Substitutions in an antibody against a staphylococcal DUF2977 protein

The target was a DUF2977 domain-containing protein from Staphylococcus. Its site combined an acidic N-terminal loop with a helical region and neighboring loops and strands.

Target sequence: MEFQNEDENRNDELKLTLNDKDEVVGYAIIGGISGQIGVSYEKAPANFVDVFSPKYFLYKKGEFEINPDYKEPTNEM

Starting antibody Fv: VH: QVQLKESGPGLVAPSQSLSITCTVSGFSLTLFYVHWVRQPPGKGLEWLGVISHNEKTDYNSALMSRLSINRDNSKSQVFLKLNSLQTDDTAIYYCARGTFFHKLLLAYWGQGTLVTVSA VL: DIQMTQSPASLSASVGETVTITCRASENIDKKLAWYQHKQGKSPQLLVYNADRLAEGVPSRFSGSGSGTQFSLKINSLQPEDFGSYYCQHYRSAPATFGGGTKLEIK

Computed backbone of the complex, before any changes:
């Protein structure tokens, strides 16, 4: 199939890094580190990659939510 | 933020060629697929074709002899060309982008551009 | 190519009613089915993907269901802003074809 939804080398599942508040602070599509949890790509929001920022999403009880406490990071360098 | 915007000629005569440009911002064409869709007046949405992150293309079977999609990555532009125009090619033409996880799912759309094919 | 058959082609309903639109694929597409809303004068908008997942910002009165070849979109408690056209589309493979559409009109 010339046109597929997935690229080569992609993990079988989306790997998430959560902190102790169930905030998603990182993800991996390729590779990853010990302690990440795997979730089906089909459970993630379709625009996950486009809107992702640390702590923007919560992942709890098997579901993604927009974090109501999310504050946009500053642009200071 | 992801944006797509179509720019086309407005009015074109039959038998000529249509060229439409989709200018994108907020993402790289080397990471996403871009699709073309049209809607003739009073009719449904018609998928026209797609260009992949690697510039491979696939087209609506009914139109593939007249249709081509190309891109210029340095300009962030995708081009639609439709040859041998007929009046029933009158439509609103849209470009749309897939998502990273679902490259054929049309999550982001341009505003559309009307092309009228008339003598 | 996979053909998408959508019904009904048109539908009249009143605000507050519940409606269901159906879509059939000519071959198994698993759950690679999307629904779009298209209001006159606007761009199409993704409502549902993976047959039953709401896109971000879509009201919960919309729901999708189905797998394989049979799919439905249900709109509970219609609001004035829900009138317009609805399209299914498979996205299992290219060509990623649309159904013929359903025009939802106020009664």
């Amino acid at each position: 199939m010339e046109f597929q939804n997935e690229d080569e080398n992609r993990n079988d599942e989306l790997k998430l890094t959560l902190n102790d508040k169930d905030e998603v602070v990182g993800y991996a599509i390729i590779g990853g580190i010990s302690g990440q949890i795997g979730v089906s790509y089909e459970k993630a929001p379709a625009n996950f990659v486009d809107v992702f920022s640390p702590k923007y999403f919560l992942y709890k009880k098997g579901e993604f939510e927009i974090n109501p406490d999310y504050k946009e990071p500053t642009n200071e360098m | 933020q992801v944006q797509l915007k179509e720019s086309g000629p407005g009015l074109v005569a039959p038998s000529q060629s249509l060229s439409i440009t989709c200018t994108v911002s907020g993402f790289s064409l080397t990471l996403f697929y871009v699709h073309w869709v049209r809607q003739p007046p009073g009719k449904g949405l018609e998928w026209l074709g797609v260009i992949s992150h690697n510039e491979k293309t696939d087209y609506n079977s009914a139109l593939m002899s007249r249709l081509s999609i190309n891109r210029d990555n340095s300009k962030s532009q995708v081009f639609l060309k439709l040859n041998s125009l007929q009046t029933d090619d009158t439509a609103i033409y849209y470009c749309a982008r897939g998502t990273f996880f679902h490259k054929l799912l049309l999550a982001y759309w341009g505003q559309g551009t009307l092309v009228t094919v008339s003598a | 190519d996979i053909q998408m058959t959508q019904s009904p082609a048109s539908l009249s309903a009143s605000v507050g009613e519940t409606v269901t639109i159906t879509c059939r694929a000519s071959e198994n597409i698993d759950k690679k089915l999307a629904w779009y809303q298209h209001k006159q004068g606007k761009s199409p908008q993704l409502l549902v993907y993976n047959a039953d997942r709401l896109a971000e910002g879509v009201p919960s009165r919309f729901s999708g269901s189905g797998s394989g070849t049979q799919f439905s979109l249900k709109i509970n408690s219609l609001q004035p802003e829900d009138f317009g056209s609805y399209y299914c589309q498979h996205y299992r493979s290219a060509p990623a074809t649309f159904g013929g559409g359903t025009k939802l009109e106020i009664k």

All structures were generated by computer, and all effects on binding were predicted from them rather than measured. Numbering runs sequentially along each chain. Antibody residues are marked VH or VL, and unmarked residues belong to the target.

The first variant changed VH aspartate 58, which lay against Phe3, to methionine, and VH arginine 97, salt-bridged to Asp50, to histidine. With these introduced, predicted binding was far looser than at the start. No reliable pose emerged, but losing the salt bridge was a plausible cause.

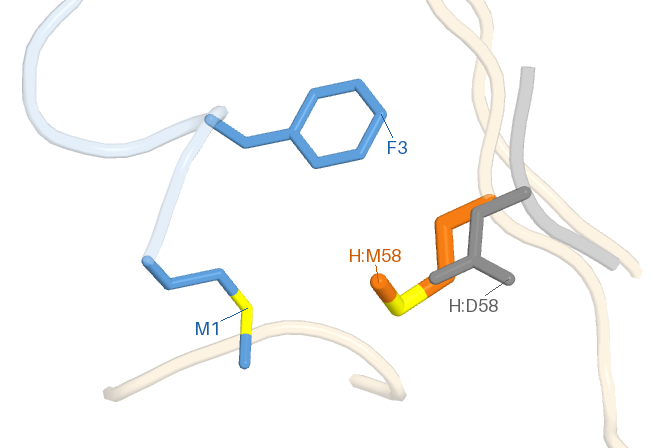
VH aspartate 58 to methionine near Met1 and Phe3, with the old side chain gray, the new one orange and target residues blue. Here and below, any dashes link polar atoms that lie close in one sampled model; the text goes by what most predictions agree on, which may be fewer bonds.

Next, VH phenylalanine 101 became tyrosine and VH leucine 104 became methionine. The phenylalanine had nestled among Leu14, Ile29, Tyr41, Ala44, Phe48 and Val49, while the leucine grazed Phe3. The complex was predicted to form far less readily. Its geometry was uncertain, though a hydroxyl might suit that hydrophobic pocket poorly.

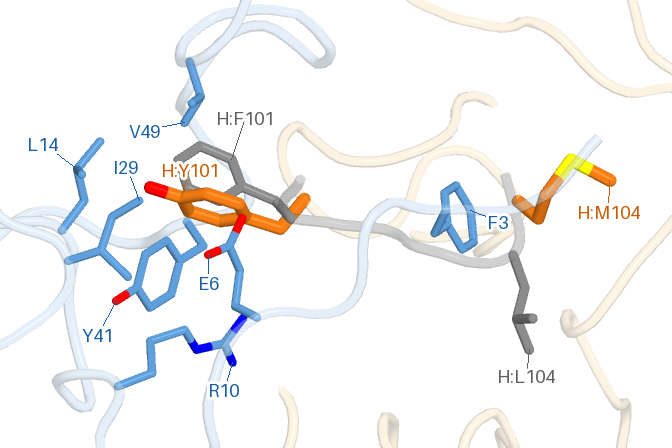
VH phenylalanine 101 to tyrosine and VH leucine 104 to methionine, with Phe3, Leu14, Ile29 and Tyr41.

VH aspartate 58 and VH leucine 104, both beside Phe3, were each changed to tryptophan. This hurt computed binding. The antibody could not be placed confidently, so crowding by the large rings remained a guess.

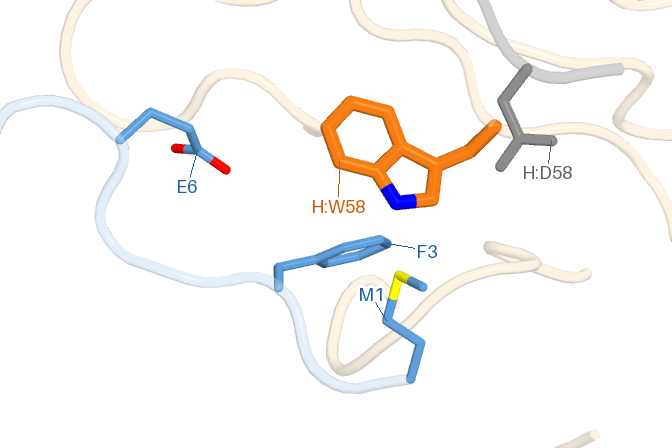
VH aspartate 58 to tryptophan, with Met1, Phe3 and Glu6.

Leucine then replaced both VH alanine 107, which had no consistent contact, and VL alanine 94, which touched Phe3. The pair was judged likely to benefit binding and became the working design. VH Leu107 reached Ala46 and Asn47, while VL Leu94 stayed against Phe3. Either larger side chain may have filled spare space.

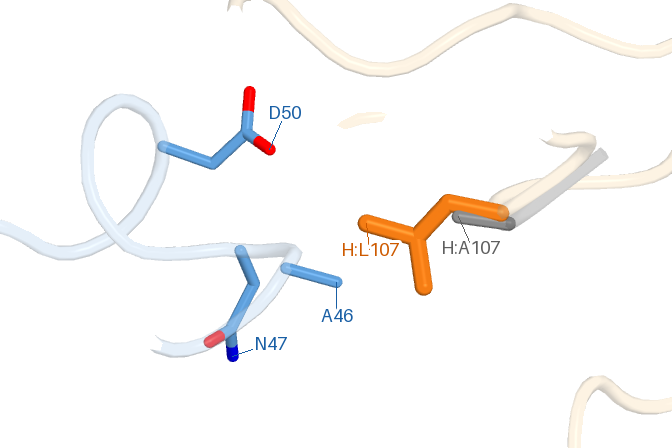
VH alanine 107 to leucine, with Ala46, Asn47 and Asp50.

Another variant changed the pocket's VH phenylalanine 101 to isoleucine, VL serine 93, without a regular partner, to tyrosine, and VL leucine 94, on Phe3, to tryptophan. Together they produced a predicted loss in binding. VL Tyr93 brushed Gln4, and VL Trp94 met Met1 and Phe3. VH Ile101 made a backbone hydrogen bond to Arg10 but kept only Tyr41 from the pocket, probably underfilling it.

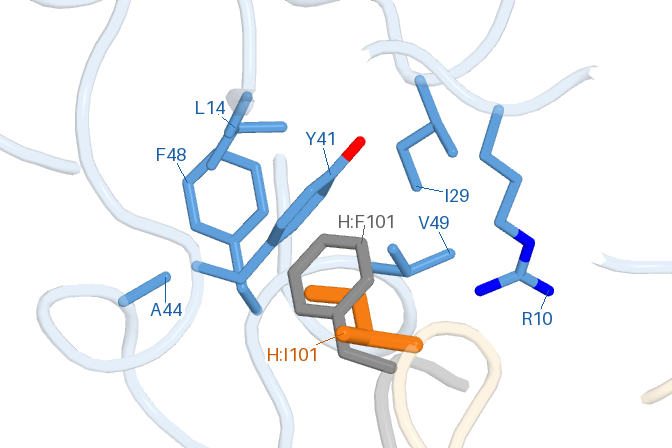
VH phenylalanine 101 to isoleucine, with Arg10, Ile29, Tyr41 and Phe48.

VH phenylalanine 32, in glancing contact with Asp50, was changed to arginine. Modelled binding became far looser. No dependable pose explained why, but a nearby acid was evidently not enough to favor a positive charge.

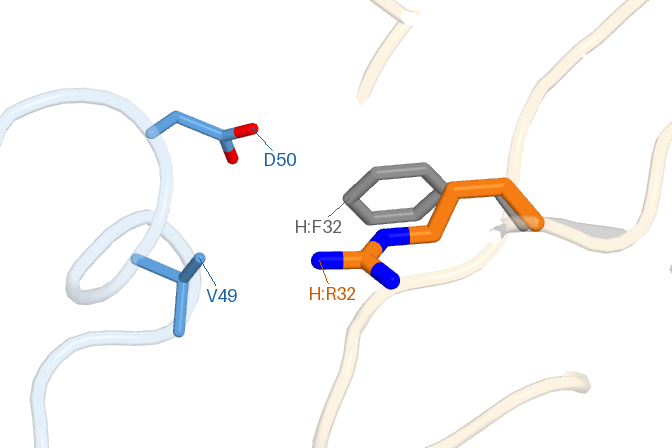
VH phenylalanine 32 to arginine, laid onto the earlier pose beside Val49 and Asp50.

The next variant changed VH histidine 53, hydrogen-bonded to Glu6, to phenylalanine, VH aspartate 58, on Phe3, to alanine, and the pocket's VH phenylalanine 101 to glycine. The complex was expected to form far less readily. The pose was unresolved, with the emptied pocket and the removed hydrogen bond both possible causes.

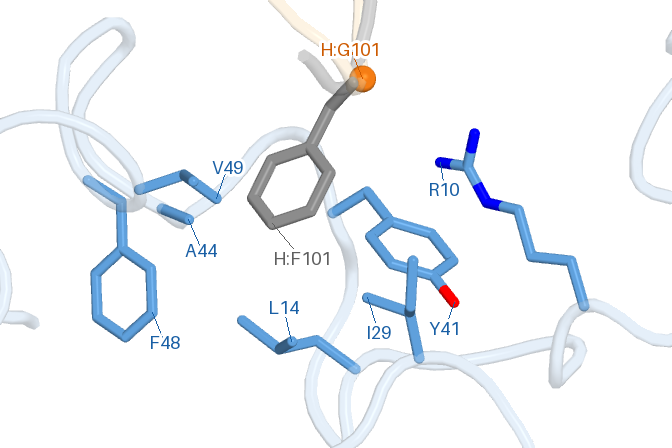
VH phenylalanine 101 to glycine, laid onto the earlier pose among Leu14, Ile29, Tyr41 and Phe48.

VH asparagine 54, which lacked a stable contact, was changed to lysine. This helped predicted binding and was carried forward. The lysine lay along Glu6 and hydrogen-bonded to its backbone, while VH Ser52 and VH Lys56 also engaged Glu6 and VH His53 bonded to Asp7. A long, positive side chain probably helped settle the acidic loop.

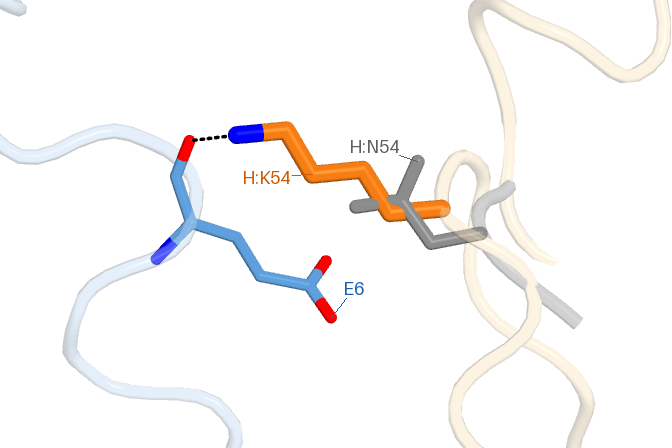
VH asparagine 54 to lysine, with Glu6.

Then VH threonine 99, against Ala46, became serine, and VH lysine 103, salt-bridged to Asp7, became arginine. The pair was predicted to be about neutral and was not kept. VH Ser99 bonded to the Ala46 backbone. VH Arg103 held Asp7 and reached Glu2 but approached the positive Arg10, so gains and costs may have cancelled.

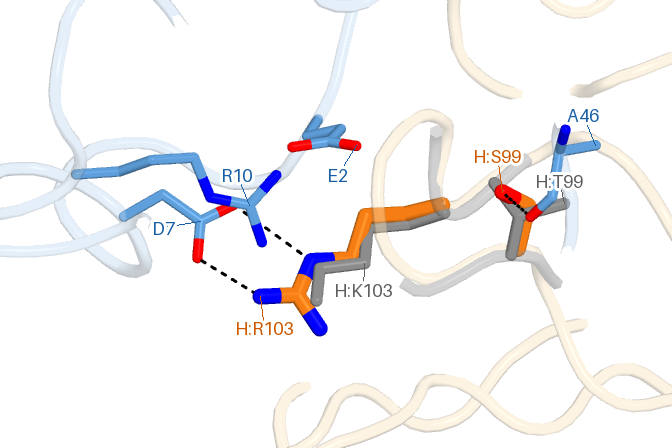
VH lysine 103 to arginine and VH threonine 99 to serine, with Glu2, Asp7, Arg10 and Ala46.

The same pair was combined with VH aspartate 58 to alanine, at a position touching Phe3. This produced a computed gain in binding, and all three entered the working design. VH Ala58 still met Phe3, VH Ser99 skimmed Ala46, and VH Arg103 bridged to Asp7. Comparison with the preceding variant credited the alanine in this setting, perhaps because it removed negative charge near the acidic loop without adding bulk.

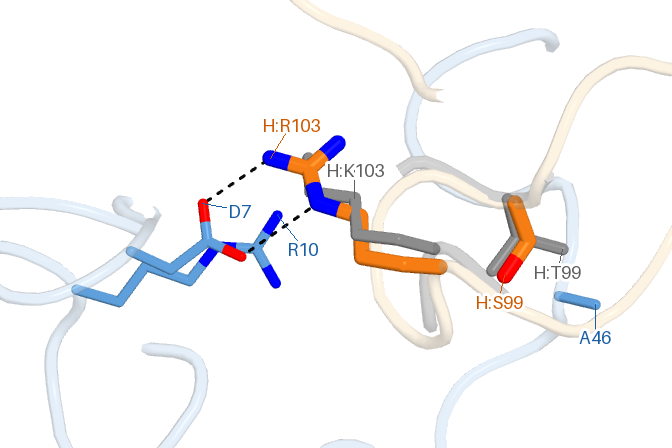
VH lysine 103 to arginine and VH threonine 99 to serine, with Asp7, Arg10 and Ala46.

A further variant changed VH arginine 103, paired with Asp7, to asparagine, VL arginine 53 to glutamate, and VL glutamate 56 to histidine. VL Arg53 had engaged Glu63, Lys43 and the Glu42 backbone, and VL Glu56 had engaged Asn47, Tyr56 and Ile66. Predicted binding was far looser. VH Asn103 had no lasting partner, VL Glu53 only grazed Glu42, and VL His56 kept just Asn47. Lost salt bridges and hydrogen bonds probably added up.

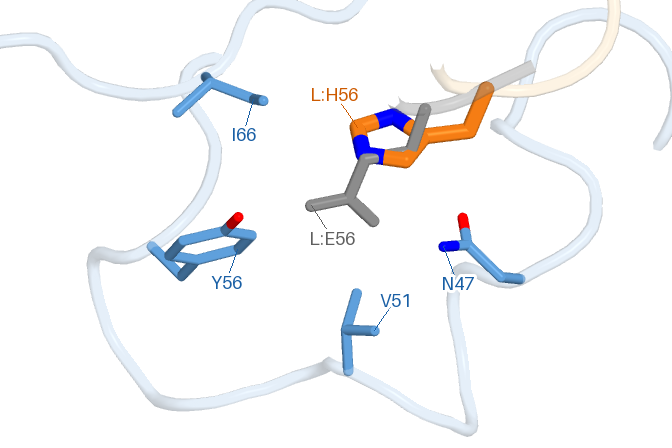
VL glutamate 56 to histidine, with Asn47, Val51, Tyr56 and Ile66.

VH serine 52, which touched Phe3 and hydrogen-bonded to Glu6, became arginine, while VL arginine 53, the partner of Glu63, became tryptophan. The modelled complex formed less readily. VH Arg52 scarcely reached Glu6, and VL Trp53 retained only Lys43, suggesting that bulk could not replace the polar bonds.

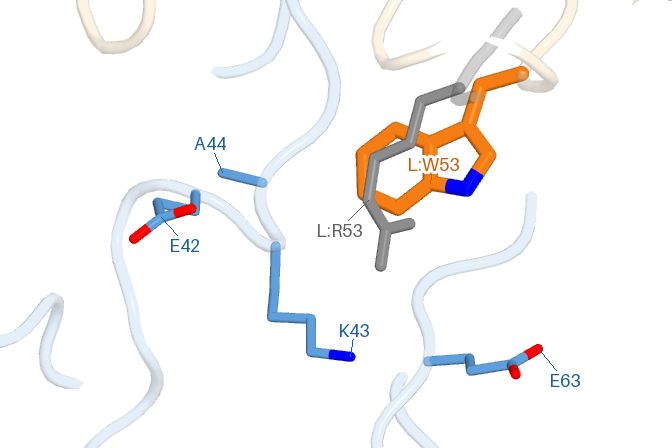
VL arginine 53 to tryptophan, with Glu42, Lys43, Ala44 and Glu63.

VH arginine 103, bridged to Asp7, was returned to lysine, and VH leucine 107, against Ala46 and Asn47, was changed to histidine. This greatly hurt predicted binding. The lysine preserved the bridge, whereas the histidine lost Ala46. That cast suspicion on the more polar histidine, although it was not tested alone.

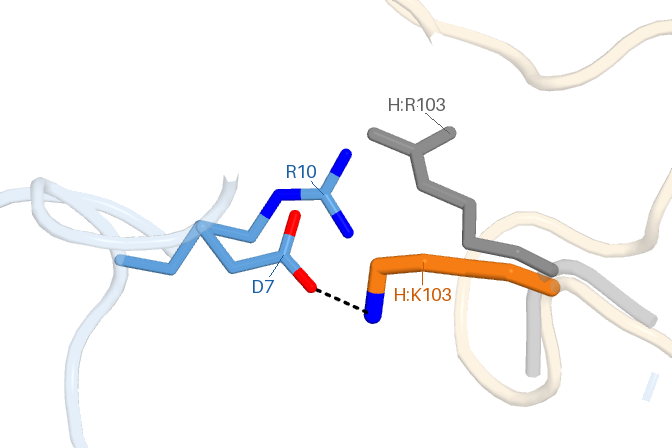
VH arginine 103 to lysine, with Asp7 and Arg10.

VH serine 52, contacting Phe3 and Glu6, was next changed to asparagine. The substitution was judged likely to be highly detrimental to binding. Asparagine kept Phe3 but lost the Glu6 hydrogen bond, and VH Lys56 let go of both residues. This spot seemed to need a small hydroxyl-bearing side chain.

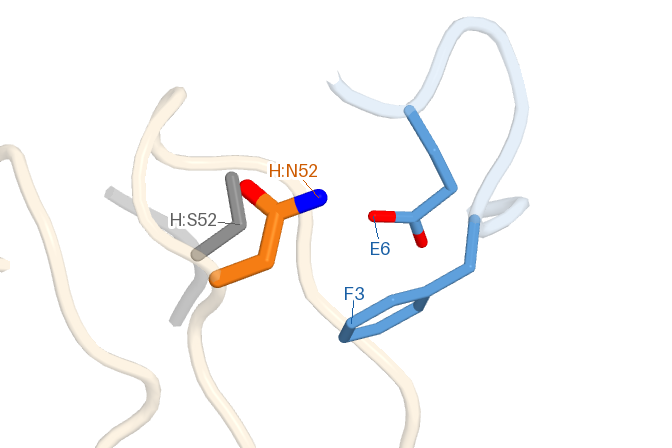
VH serine 52 to asparagine, with Phe3 and Glu6.

Another combination changed VH arginine 103 to tyrosine, VL lysine 32 to serine, and VL leucine 94 to lysine. Their respective partners had been Asp7, Glu42 and Phe3. The result was a large predicted loss in binding. The pose shifted, with VH Tyr103 and VL Lys94 against Phe3 and VL Ser32 disengaged. The missing salt bridges to Asp7 and Glu42 probably contributed.

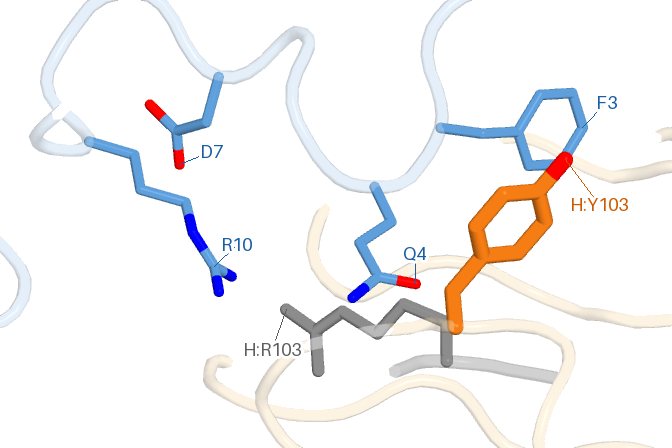
VH arginine 103 to tyrosine, with Phe3, Gln4, Asp7 and Arg10.

VH phenylalanine 101, in the pocket, became leucine, and VH arginine 103, near Asp7 and Arg10, became glutamate. Computed binding was far looser. The leucine kept Ile29, Tyr41 and Phe48 but lost Leu14, Ala44 and Val49. The glutamate paired with Arg10 yet faced the negative Asp7. Poorer filling and repulsion may both have mattered.

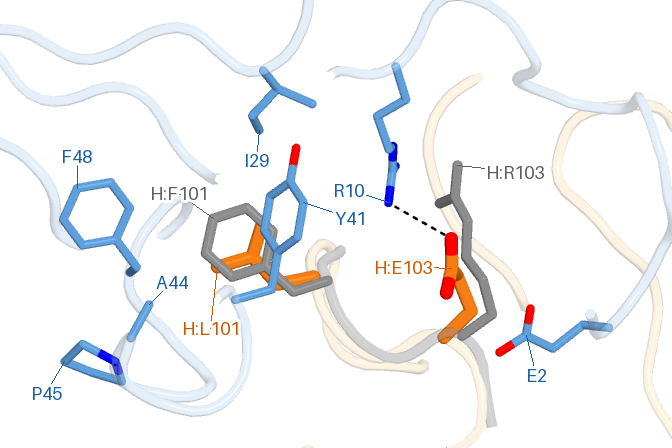
VH phenylalanine 101 to leucine and VH arginine 103 to glutamate, with Arg10, Ile29, Tyr41 and Phe48.

VH tyrosine 33 was changed to arginine and VH histidine 53 to lysine. Both had hydrogen-bonded to Glu6, and the tyrosine also touched Phe3. The complex was predicted to form less readily. Both new residues formed salt bridges with Asp7, which apparently did not repay the lost Glu6 bonds.

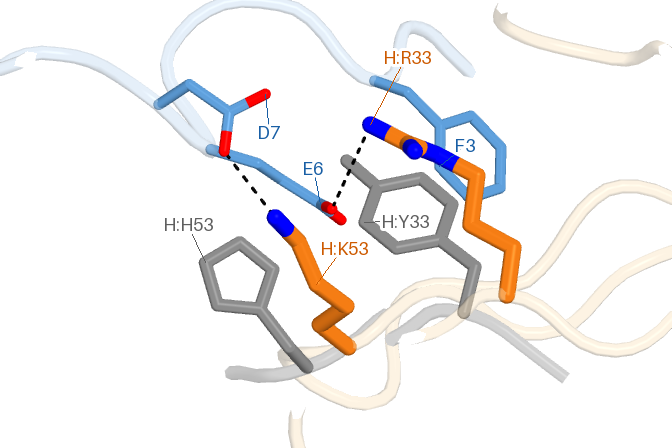
VH tyrosine 33 to arginine and VH histidine 53 to lysine, with Phe3, Glu6 and Asp7.

VH histidine 53, which rested on Glu6 and bonded to its backbone, was changed to asparagine. This hurt modelled binding. The asparagine hardly met Glu6, and VH Lys56 lost it too, suggesting that the histidine ring helped position the loop.

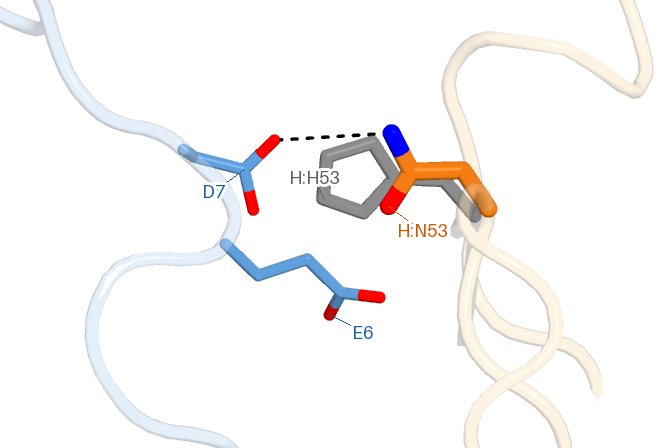
VH histidine 53 to asparagine, with Glu6 and Asp7.

The best design overall carried VH Lys54, VH Ala58, VH Ser99, VH Arg103, VH Leu107 and VL Leu94. It was predicted to bind far better than the start, with a confidently modelled interface.

Final sequence: VH: QVQLKESGPGLVAPSQSLSITCTVSGFSLTLFYVHWVRQPPGKGLEWLGVISHKEKTAYNSALMSRLSINRDNSKSQVFLKLNSLQTDDTAIYYCARGSFFHRLLLLYWGQGTLVTVSA VL: DIQMTQSPASLSASVGETVTITCRASENIDKKLAWYQHKQGKSPQLLVYNADRLAEGVPSRFSGSGSGTQFSLKINSLQPEDFGSYYCQHYRSLPATFGGGTKLEIK

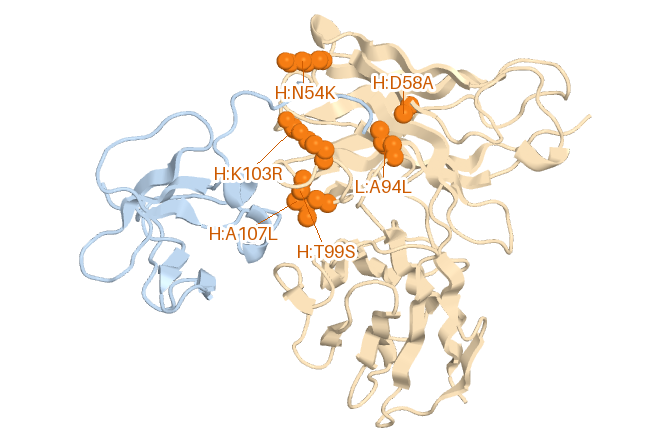
The final complex, with the target pale blue, the antibody pale orange and side chains that differ from the start as orange spheres.

For this target, the predictions favored an aromatic anchor, VH Phe101, in the pocket around Ile29, Tyr41 and Phe48. They also favored the leucine pair of VH Leu107 against Ala46 and VL Leu94 against Phe3, along with a small, uncharged VH Ala58. Glu6 was best served by hydrogen bonds from VH Tyr33, VH Ser52 and VH His53, with VH Lys54 alongside. The preferred designs kept positive partners for the other acids: VH Arg103 or lysine for Asp7, VH Arg97 for Asp50, VL Lys32 for Glu42 and VL Arg53 for Glu63.

The predictions disfavored replacing the anchor, enlarging VH Ser52, removing those salt bridges, or adding positive charge merely because an acid lay nearby. Apart from the single substitutions at VH positions 32, 52, 53 and 54, these preferences were inferred from combined changes and were correspondingly less certain.